# Fitting an antibody to the helical face of an ATP-cone domain

How do you cover a greasy patch when it is surrounded by charges? That is the problem posed by this ATP-cone domain-containing protein from Oceanirhabdus. Leucine, methionine and aromatic side chains lie among glutamate, lysine and arginine, so a binder has to bury the former without stranding the latter away from water.

The target sequence is: MKVLKRNGSVQDFSIDKVKTSIRNAAEDTHKPITDGDVEILSRGIERRLESLMREEITSNDIFENTLLVLMKYRFYNLAKEYREGAMDR

The starting antibody Fv is: VH: QVQLLESGGKLVKPGGSLRLSCAASGFTFDDYYTIWIRQAPGKGLEWISYISFLGGIKIYADSLMGRFTISRDNAKNSLYLQMNSLRTEDTAVYYCARGIFGLFFDEDDPEYDVHWGQGTLVTVSS VL: DIVMTQSPLSLPVTPGEPASISCRSSQSLELYPGGYELEWYLQKPGQSPQLLIYLASNRASGVPDRFSGSGSGTDFTLKISRVEAEDAGVYYCMQDLEDPYTFGGGTKVEIK

Predicted complex (target, then binder):
């Protein structure tokens, strides 16, 4: 699975980059997040992206599916911080 | 004040098309996924579709069989439902709603702002 | 799809008396331990639905404390400790664990 960046470049999808983004956002929430939580969230996100059945996805696809999973699993403060961090990218 | 106002409901013939609109005000529309629900006359509630914050995720009830398309315009604070190939069983009041939780939801201040519009009636009849 | 079954279909109640409504799901609604993706709505005559209870047991903002939700797994209950005239309407449970979201068939509460 490939990621089409805003600048037109194509890179391999890395779940580790998603996990890093989640951990960075969690630091801003002042609430602890466990390694188990990160694994559960990242599996959910990956499963949703795979269900798109596309060889190439966008940064917006990753962003929206990450937010949806965070909200679905009731990580609302984390979802807010994740969105705020993405606005700075 | 949070407000959702549906419009566009009218009488259409089977096989016709119709576009419903929902105007949102009094809250940050971009922070909520949004939903269409319908209720046939004298019947219960049926969830139809939701759309994510930026419109990249769209989910539909299987009963729609691909005939409806949900969309949103965040610059206009508006939600839409394009209905094609309408059938008599699509006759219902159509409600728009925002999701149970927003991105600003604070577990320490649990203000639950699930809001439904007043509905717009779609009648599909010969 | 998760099937939601409500009982009773109709519930006549004398003002001041308790009421109890049952909702059962075809599968567990637990996403996290102790967290159940189940909501209760009230649709008063001529009105759009309003949220009463979220996550099985939490009252929505502005909902009187005579309303309470309970249950776990597949079996959920909405209770009204002392029914008032304004409580008349149709009560729906809804699951939002899995797409598509599904509603129960409704319970009509009538004030006698």
């Amino acid at each position: 699975m490939k990621v089409l960046k805003r600048n037109g470049s194509v890179q391999d999808f890395s779940i580790d980059k998603v996990k890093t983004s989640i951990r960075n956002a969690a630091e801003d929430t002042h609430k602890p997040i466990t390694d188990g939580d990160v694994e559960i969230l990242s599996r959910g996100i990956e499963r949703r992206l795979e269900s798109l059945m596309r060889e190439e996805i966008t940064s917006n696809d990753i962003f929206e599916n990450t937010l949806l999973v965070l909200m679905k699993y009731r990580f609302y403060n984390l979802a807010k911080e994740y969105r705020e961090g993405a606005m700075d990218r | 004040q949070v407000q959702l106002l549906e419009s566009g409901g009218k009488l259409v013939k089977p096989g016709g098309s119709l576009r419903l609109s929902c105007a949102a005000s009094g809250f940050t529309f971009d922070d909520y996924y949004t939903i269409w629900i319908r209720q046939a006359p004298g019947k219960g509630l049926e969830w139809i579709s939701y759309i994510s914050f930026l419109g990249g995720i769209k989910i539909y009830a299987d009963s729609l069989m691909g005939r409806f398309t949900i969309s949103r315009d965040n610059a206009k604070n508006s939600l839409y439902l394009q209905m094609n190939s309408l059938r008599t069983e699509d006759t219902a009041v159509y409600y728009c709603a925002r999701g149970i939780f927003g991105l600003f939801f604070d577990e320490d201040d649990p203000e639950y702002d699930v809001h439904w519009g007043q509905g717009t009636l779609v009648t599909v009849s010969s | 799809d998760i099937v939601m079954t409500q009982s009773p279909l109709s519930l006549p109640v004398t003002p001041g008396e308790p009421a109890s409504i049952s909702c059962r799901s075809s599968q567990s609604l637990e996403l996290y331990p102790g967290g159940y993706e189940l909501e209760w709505y009230l649709q008063k005559p001529g009105q759009s639905p309003q949220l009463l209870i979220y996550l099985a047991s939490n009252r929505a903002s502005g909902v009187p404390d005579r309303f309470s939700g309970s249950g776990s797994g597949t079996d959920f209950t909405l209770k009204i400790s002392r029914v008032e005239a304004e409580d008349a309407g149709v009560y729906y449970c809804m699951q939002d664990l899995e797409d598509p979201y599904t509603f129960g068939g409704g319970t009509k509460v009538e004030i006698k």

All structures and binding changes here come from computer prediction, not from the lab. Heavy and light chain residues carry the prefixes H: and L:, with sequential numbering along each chain. Residues without a prefix belong to the target.

At the start, CDR-H2 sits over Glu64 and Leu68, CDR-H3 reaches Tyr76 and Arg83, and the light chain meets the stretch from Lys72 to Phe75. Each trial is built on, and compared with, the best design so far, which we call the template.

## The light chain contacts and CDR-H2

What happens when H:G102S is paired with L:L55D? The pair is predicted to be neutral, and the template stays. In CDR-L2, L:Asp55 replaces the leucine's nonpolar contact with Arg74 by a salt bridge, while H:Ser102 loses the glycine's faint touch on Met71. An exposed salt bridge may barely repay the cost of shedding water.

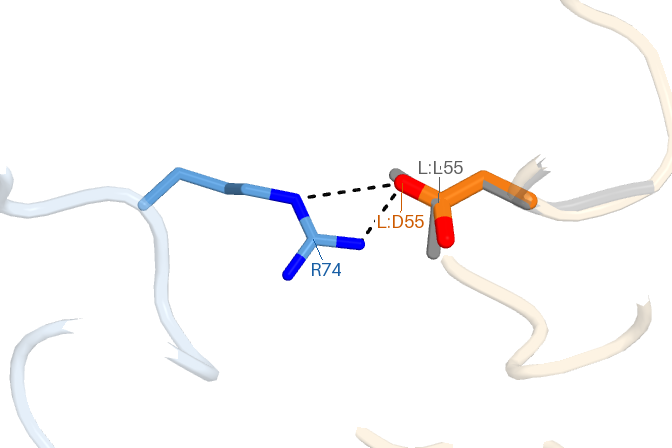
L:L55D beside Arg74, with the old binder overlaid on the new model; the old side chain is gray, the new one orange and target residues blue. These views use one predicted model apiece and draw its polar contacts as dashes; only those that persist from model to model count as bonds in the text.

How does CDR-H2 respond to H:L54K with H:I57V? The variant ranks worse. In the template, H:Leu54 rests against Phe63 and Glu64, and H:Ile57 covers Glu64, Asn65 and Leu68. The variant cannot be placed reliably on the target, so its contacts are unknown, although both mutations plausibly reduce nonpolar cover.

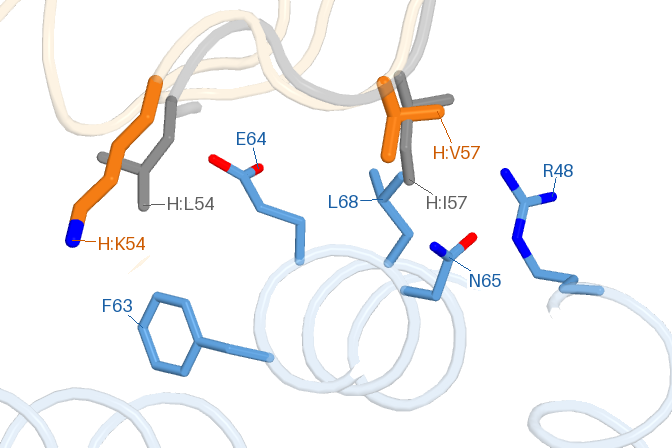
H:L54K and H:I57V with Arg48, Phe63, Glu64, Asn65 and Leu68.

What does L:Y101Q do in CDR-L3? It is expected to hurt. The tyrosine only grazes Lys72, and the glutamine finds no lasting partner. So small a contact hardly explains the result, but the ring may also support neighboring loops.

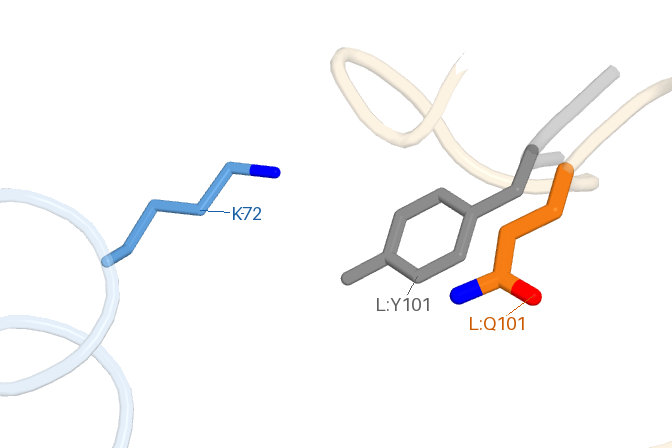
L:Y101Q near Lys72.

Can leucine serve at two CDR-H2 positions, through H:Y50L and H:I57L? The combination is expected to reduce affinity. H:Leu50 loses the tyrosine's light contact with Leu68, and H:Leu57 merely brushes the residues that isoleucine sits firmly against. New contacts with Tyr76 and Lys72 elsewhere do not make up the difference. Since leucine and isoleucine are isomers, shape may matter as much as greasiness here.

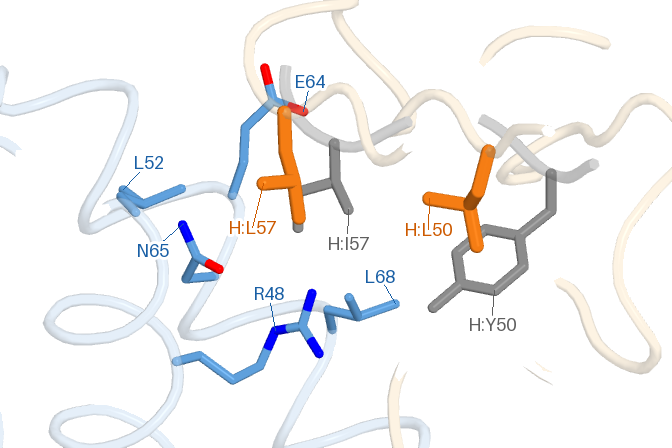
H:Y50L and H:I57L with Arg48, Leu52, Glu64, Asn65 and Leu68.

What about H:L54N together with H:F101V? No clear change in affinity is predicted, so neither is kept. H:Asn54 gives up Phe63 but hydrogen bonds to Asn60 and Glu64, retaining the backbone bond to Glu64. In CDR-H3, H:Val101 holds the phenylalanine's contact with Tyr76 and adds Met71. H:54 seems able to trade nonpolar contact for well-placed hydrogen bonds.

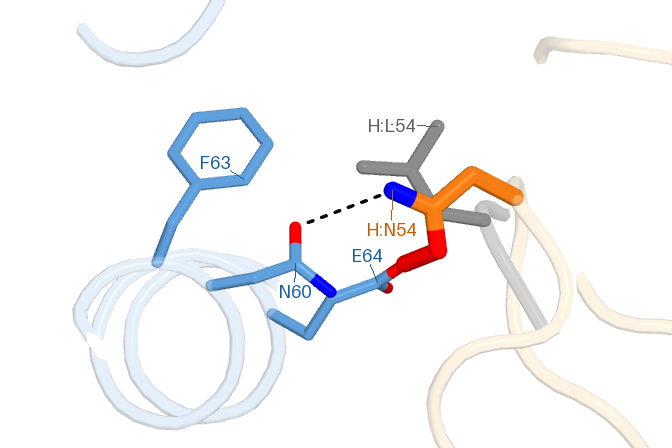
H:L54N with Asn60, Phe63 and Glu64.

How do H:S52H and H:F101M fare? Together they are predicted to be deleterious. H:Met101 still meets Tyr76, but H:His52 leans on Glu64 and Leu68 in place of the serine's hydrogen bond to Glu64. The backbone bond from H:Leu54 to Glu64 also disappears. A ring may be too bulky for this polar cluster, though the methionine could share the blame.

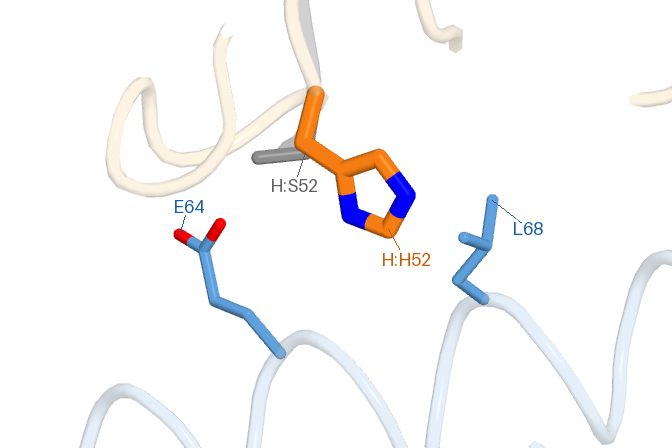
H:S52H with Glu64 and Leu68.

What follows from combining H:I57K and H:F105V? The design ranks far worse and yields no trustworthy complex. One mutation puts a charge where isoleucine covers Leu68, and the other removes the CDR-H3 ring that lies against Tyr76. Either could be costly.

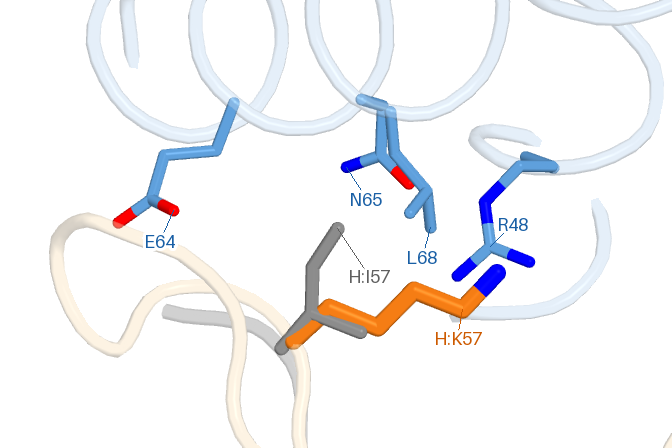
H:I57K, with the variant overlaid on the earlier design's model, near Arg48, Glu64, Asn65 and Leu68.

## The helix from Leu67 to Tyr73

What is the effect of H:F101Y with L:E37H? The pair is expected to enhance affinity and becomes the template. Where phenylalanine touches Tyr76, H:Tyr101 lies across Leu68, Met71 and Lys72. In CDR-L1, L:His37 exchanges the glutamate's salt bridge to Arg74 for contact with Lys72 and a hydrogen bond to its backbone. Both residues now converge on one stretch of helix, which may give a closer fit, but their contributions cannot be separated.

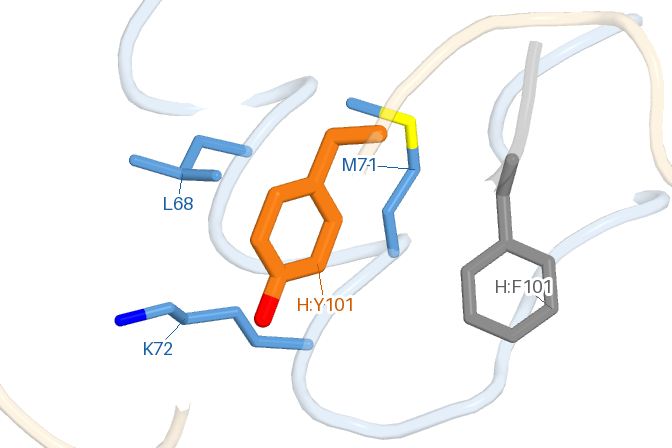
H:F101Y with Leu68, Met71 and Lys72, the old binder overlaid on the new model.

How are the larger side chains of H:Y33W and H:L103F received? They are expected to hurt binding. In CDR-H1, H:Trp33 keeps the tyrosine's contact with Leu68 but loses Met71. H:Phe103 has no steady contact, whereas leucine reaches Ala79 and Arg83, and H:Ile57 slips off Leu68. The extra bulk seems to disturb the fit without filling useful space.

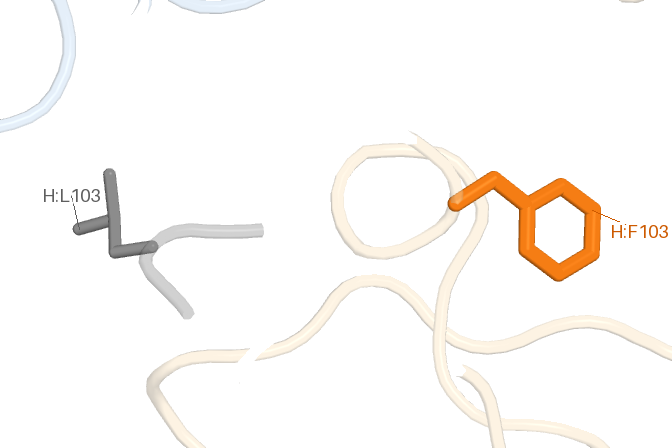
H:L103F, the old binder overlaid on the new model, with no target residue close enough to draw.

And if the mutations are H:Y33K and H:F53I? A large drop in affinity is predicted, with no dependable model of the complex. The template's H:Tyr33 covers Leu68 and Met71, while H:Phe53 contacts Leu67 and Arg83. Lysine is a poor chemical match for that nonpolar patch, although isoleucine may contribute to the loss.

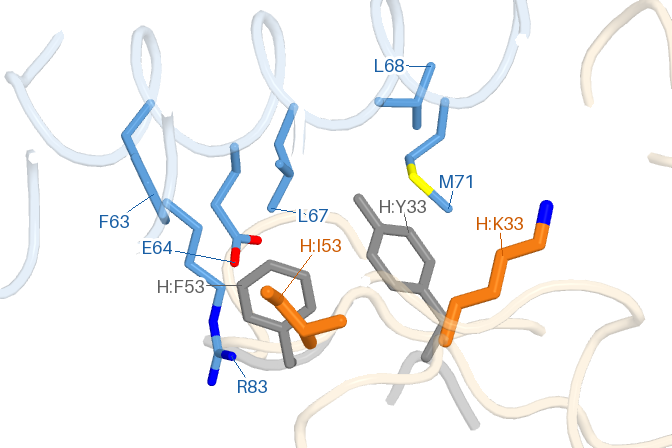
H:Y33K and H:F53I with Phe63, Glu64, Leu67, Leu68, Met71 and Arg83.

Where do L:L31R and L:L97V leave the light chain? This variant ranks far worse. L:Arg31 keeps the leucine's contact with Tyr73 but loses Lys72, and L:Val97 no longer makes a backbone hydrogen bond to Lys72. H:Tyr101 also leaves Leu68. A positive charge beside lysine and a branched residue that shifts the backbone are both plausible causes.

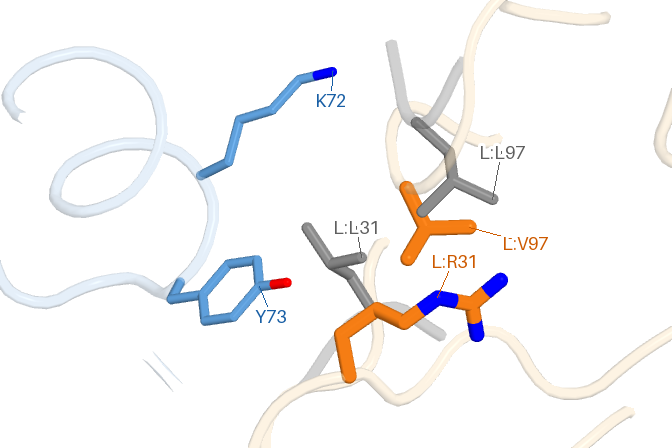
L:L31R and L:L97V with Lys72 and Tyr73.

## The CDR-H3 flank and the turn around Glu64

What comes of shortening two CDR-H3 side chains with H:L103A and H:E107D? The predicted effect is neutral, and the template is unchanged. H:Ala103 retains Arg83 but loses Ala79. H:Asp107, like the glutamate, forms a salt bridge with Lys31 and bonds to the Tyr76 backbone, and it adds backbone hydrogen bonding with Asn77. A gain and a loss may cancel, or both mutations may matter little.

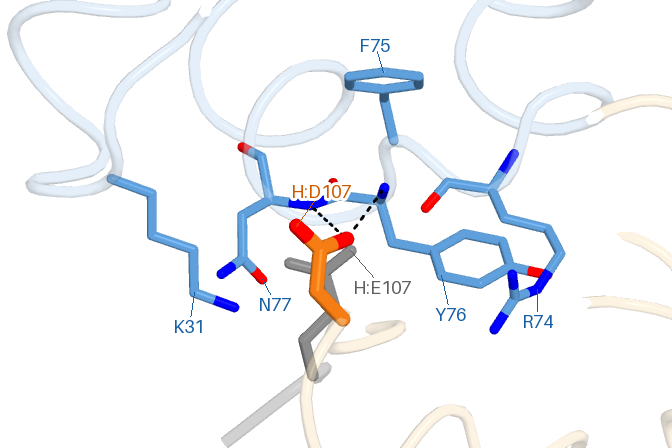
H:E107D with Lys31, Arg74, Phe75, Tyr76 and Asn77.

How does H:G55L work alongside H:L103I? The pair is predicted to be strongly deleterious, and its position on the target is uncertain. In the template, H:Gly55 offers a backbone hydrogen bond to Glu64, and H:Leu103 meets Ala79 and Arg83. Glycine allows backbone angles that leucine resists, so the CDR-H2 turn may be strained, but the isoleucine cannot be ruled out.

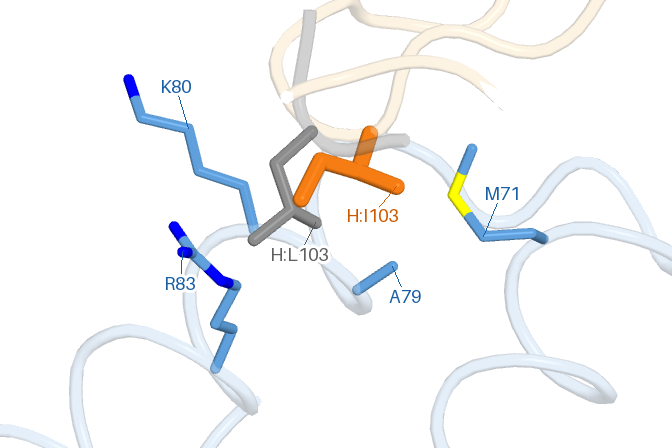
H:L103I with Met71, Ala79, Lys80 and Arg83.

What does H:F53L do on its own? It is expected to help, and it joins the template. The phenylalanine's contacts with Leu67 and Arg83 go, and H:Leu53 makes a backbone hydrogen bond to Glu64 instead. Elsewhere, H:Pro110 comes to rest on Tyr76. The new bond uses the main chain, so the smaller side chain probably acts indirectly, letting the loop settle around the glutamate.

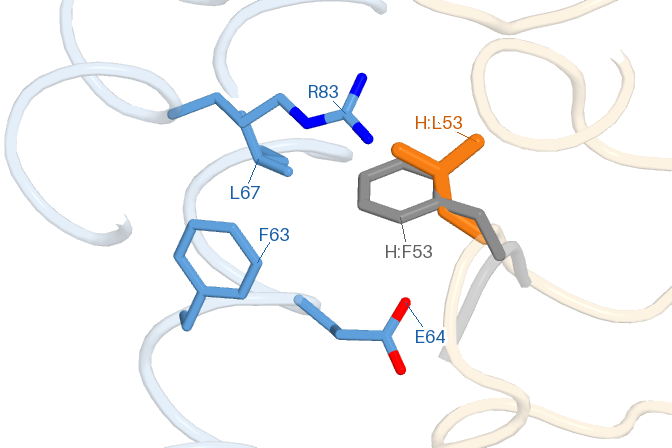
H:F53L with Phe63, Glu64, Leu67 and Arg83.

What if CDR-H3 carries H:L103Y and H:E107T? Affinity is expected to fall sharply. H:Leu103, which now spans Ala79, Lys80 and Arg83, gives way to a tyrosine that only skims Met71. H:Thr107 scarcely reaches Asn77, losing the glutamate's hydrogen bonds there and its contacts with Phe75 and Tyr76. The backbone bond from H:Phe105 to Lys80 and the salt bridge from L:Asp99 to Arg48 vanish too, suggesting a wider loosening.

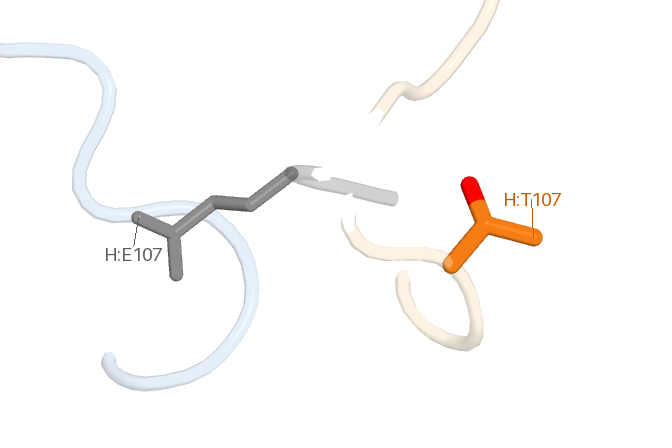
H:E107T, the old binder overlaid on the new model, with no target residue close enough to draw.

How does H:E107D perform when its partner is H:G56S? This design ranks better and becomes the template. H:Ser56 keeps the glycine's backbone bond to Glu64 and adds one from its hydroxyl. H:Asp107 gives up Phe75 but makes the Lys31 salt bridge and Tyr76 backbone bond that glutamate lacks in the preceding template. Its earlier neutral result came with a different partner and template, so neither mutation can take sole credit.

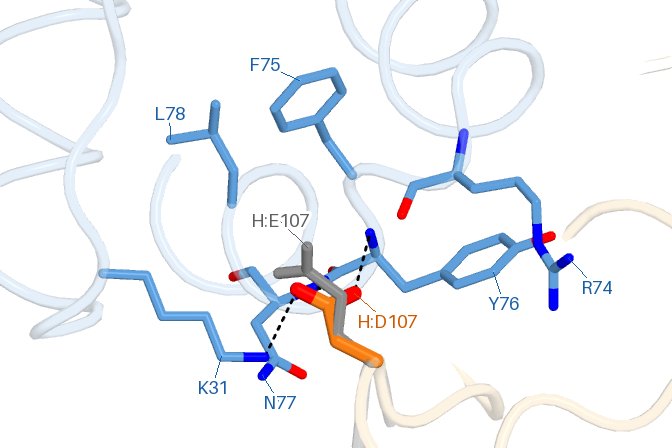
H:E107D with Lys31, Arg74, Phe75, Tyr76, Asn77 and Leu78.

What do H:S52T and H:P110G bring? They are predicted to reduce affinity greatly, and the template stands. H:Thr52 preserves the hydrogen bond to Glu64, but H:Gly110 loses the proline's contact with Tyr76. Meanwhile H:Tyr33 leaves Met71, H:Ile57 leaves Leu68 and H:Leu103 leaves Ala79. A floppier CDR-H3 could explain such scattered losses, as could crowding by threonine's methyl group.

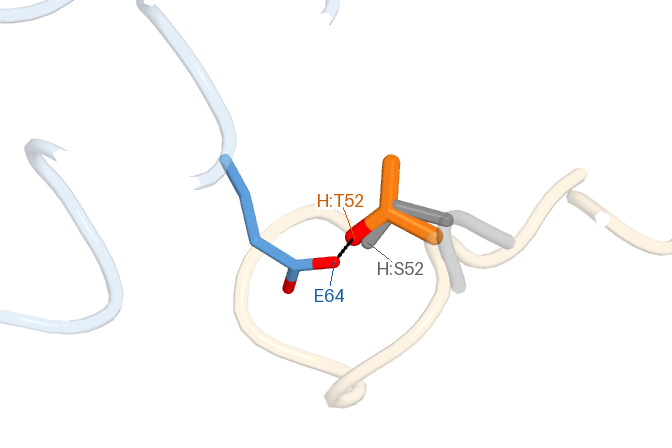
H:S52T beside Glu64.

## The assembled interface

The best design carries H:F53L, H:G56S, H:F101Y, H:E107D and L:E37H. It ranks far better than the start, and its interface is predicted with confidence.

Its sequence is: VH: QVQLLESGGKLVKPGGSLRLSCAASGFTFDDYYTIWIRQAPGKGLEWISYISLLGSIKIYADSLMGRFTISRDNAKNSLYLQMNSLRTEDTAVYYCARGIYGLFFDDDDPEYDVHWGQGTLVTVSS VL: DIVMTQSPLSLPVTPGEPASISCRSSQSLELYPGGYHLEWYLQKPGQSPQLLIYLASNRASGVPDRFSGSGSGTDFTLKISRVEAEDAGVYYCMQDLEDPYTFGGGTKVEIK

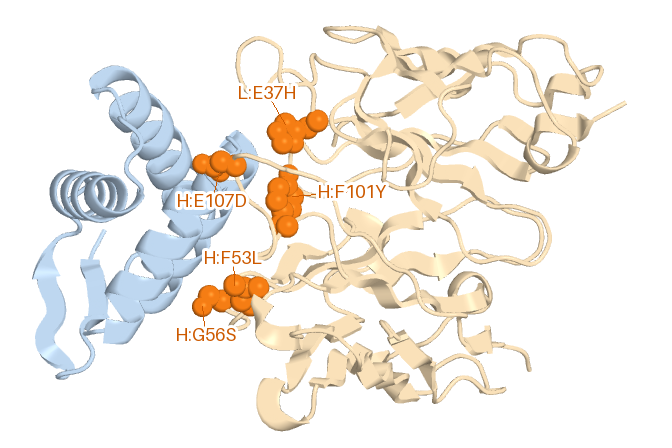
The final complex, with the target pale blue, the binder pale orange and side chains that differ from the start as orange spheres.

What does this target want from a binder? Around Glu64, the predictions favor a compact loop of hydrogen bond donors: the backbone from H:53 to H:56, with serines at H:52 and H:56. Leucine is preferred to phenylalanine at H:53, and H:54 appears to accept leucine or asparagine.

Over Leu68 and Met71, they favor close nonpolar cover from H:Tyr33, H:Ile57 and H:Tyr101. Lys72 is held by L:Leu31 and by hydrogen bonds from L:His37, L:Tyr101 and the CDR-L3 backbone. On the flank, the preferred design sets H:Phe105 and H:Pro110 against Tyr76, a modest aliphatic side chain at H:103 near Arg83, and an acid at H:107 facing Lys31 and Asn77.

The models argue against positive charges at H:33, H:54, H:57 and L:31, rings at H:52 and H:103, and replacing H:Gly55 or H:Pro110, although each of these warnings comes from paired mutations. A salt bridge to Arg74 appears optional. Overall, the predictions favor snug shapes and hydrogen bonds involving the backbone over added bulk or charge.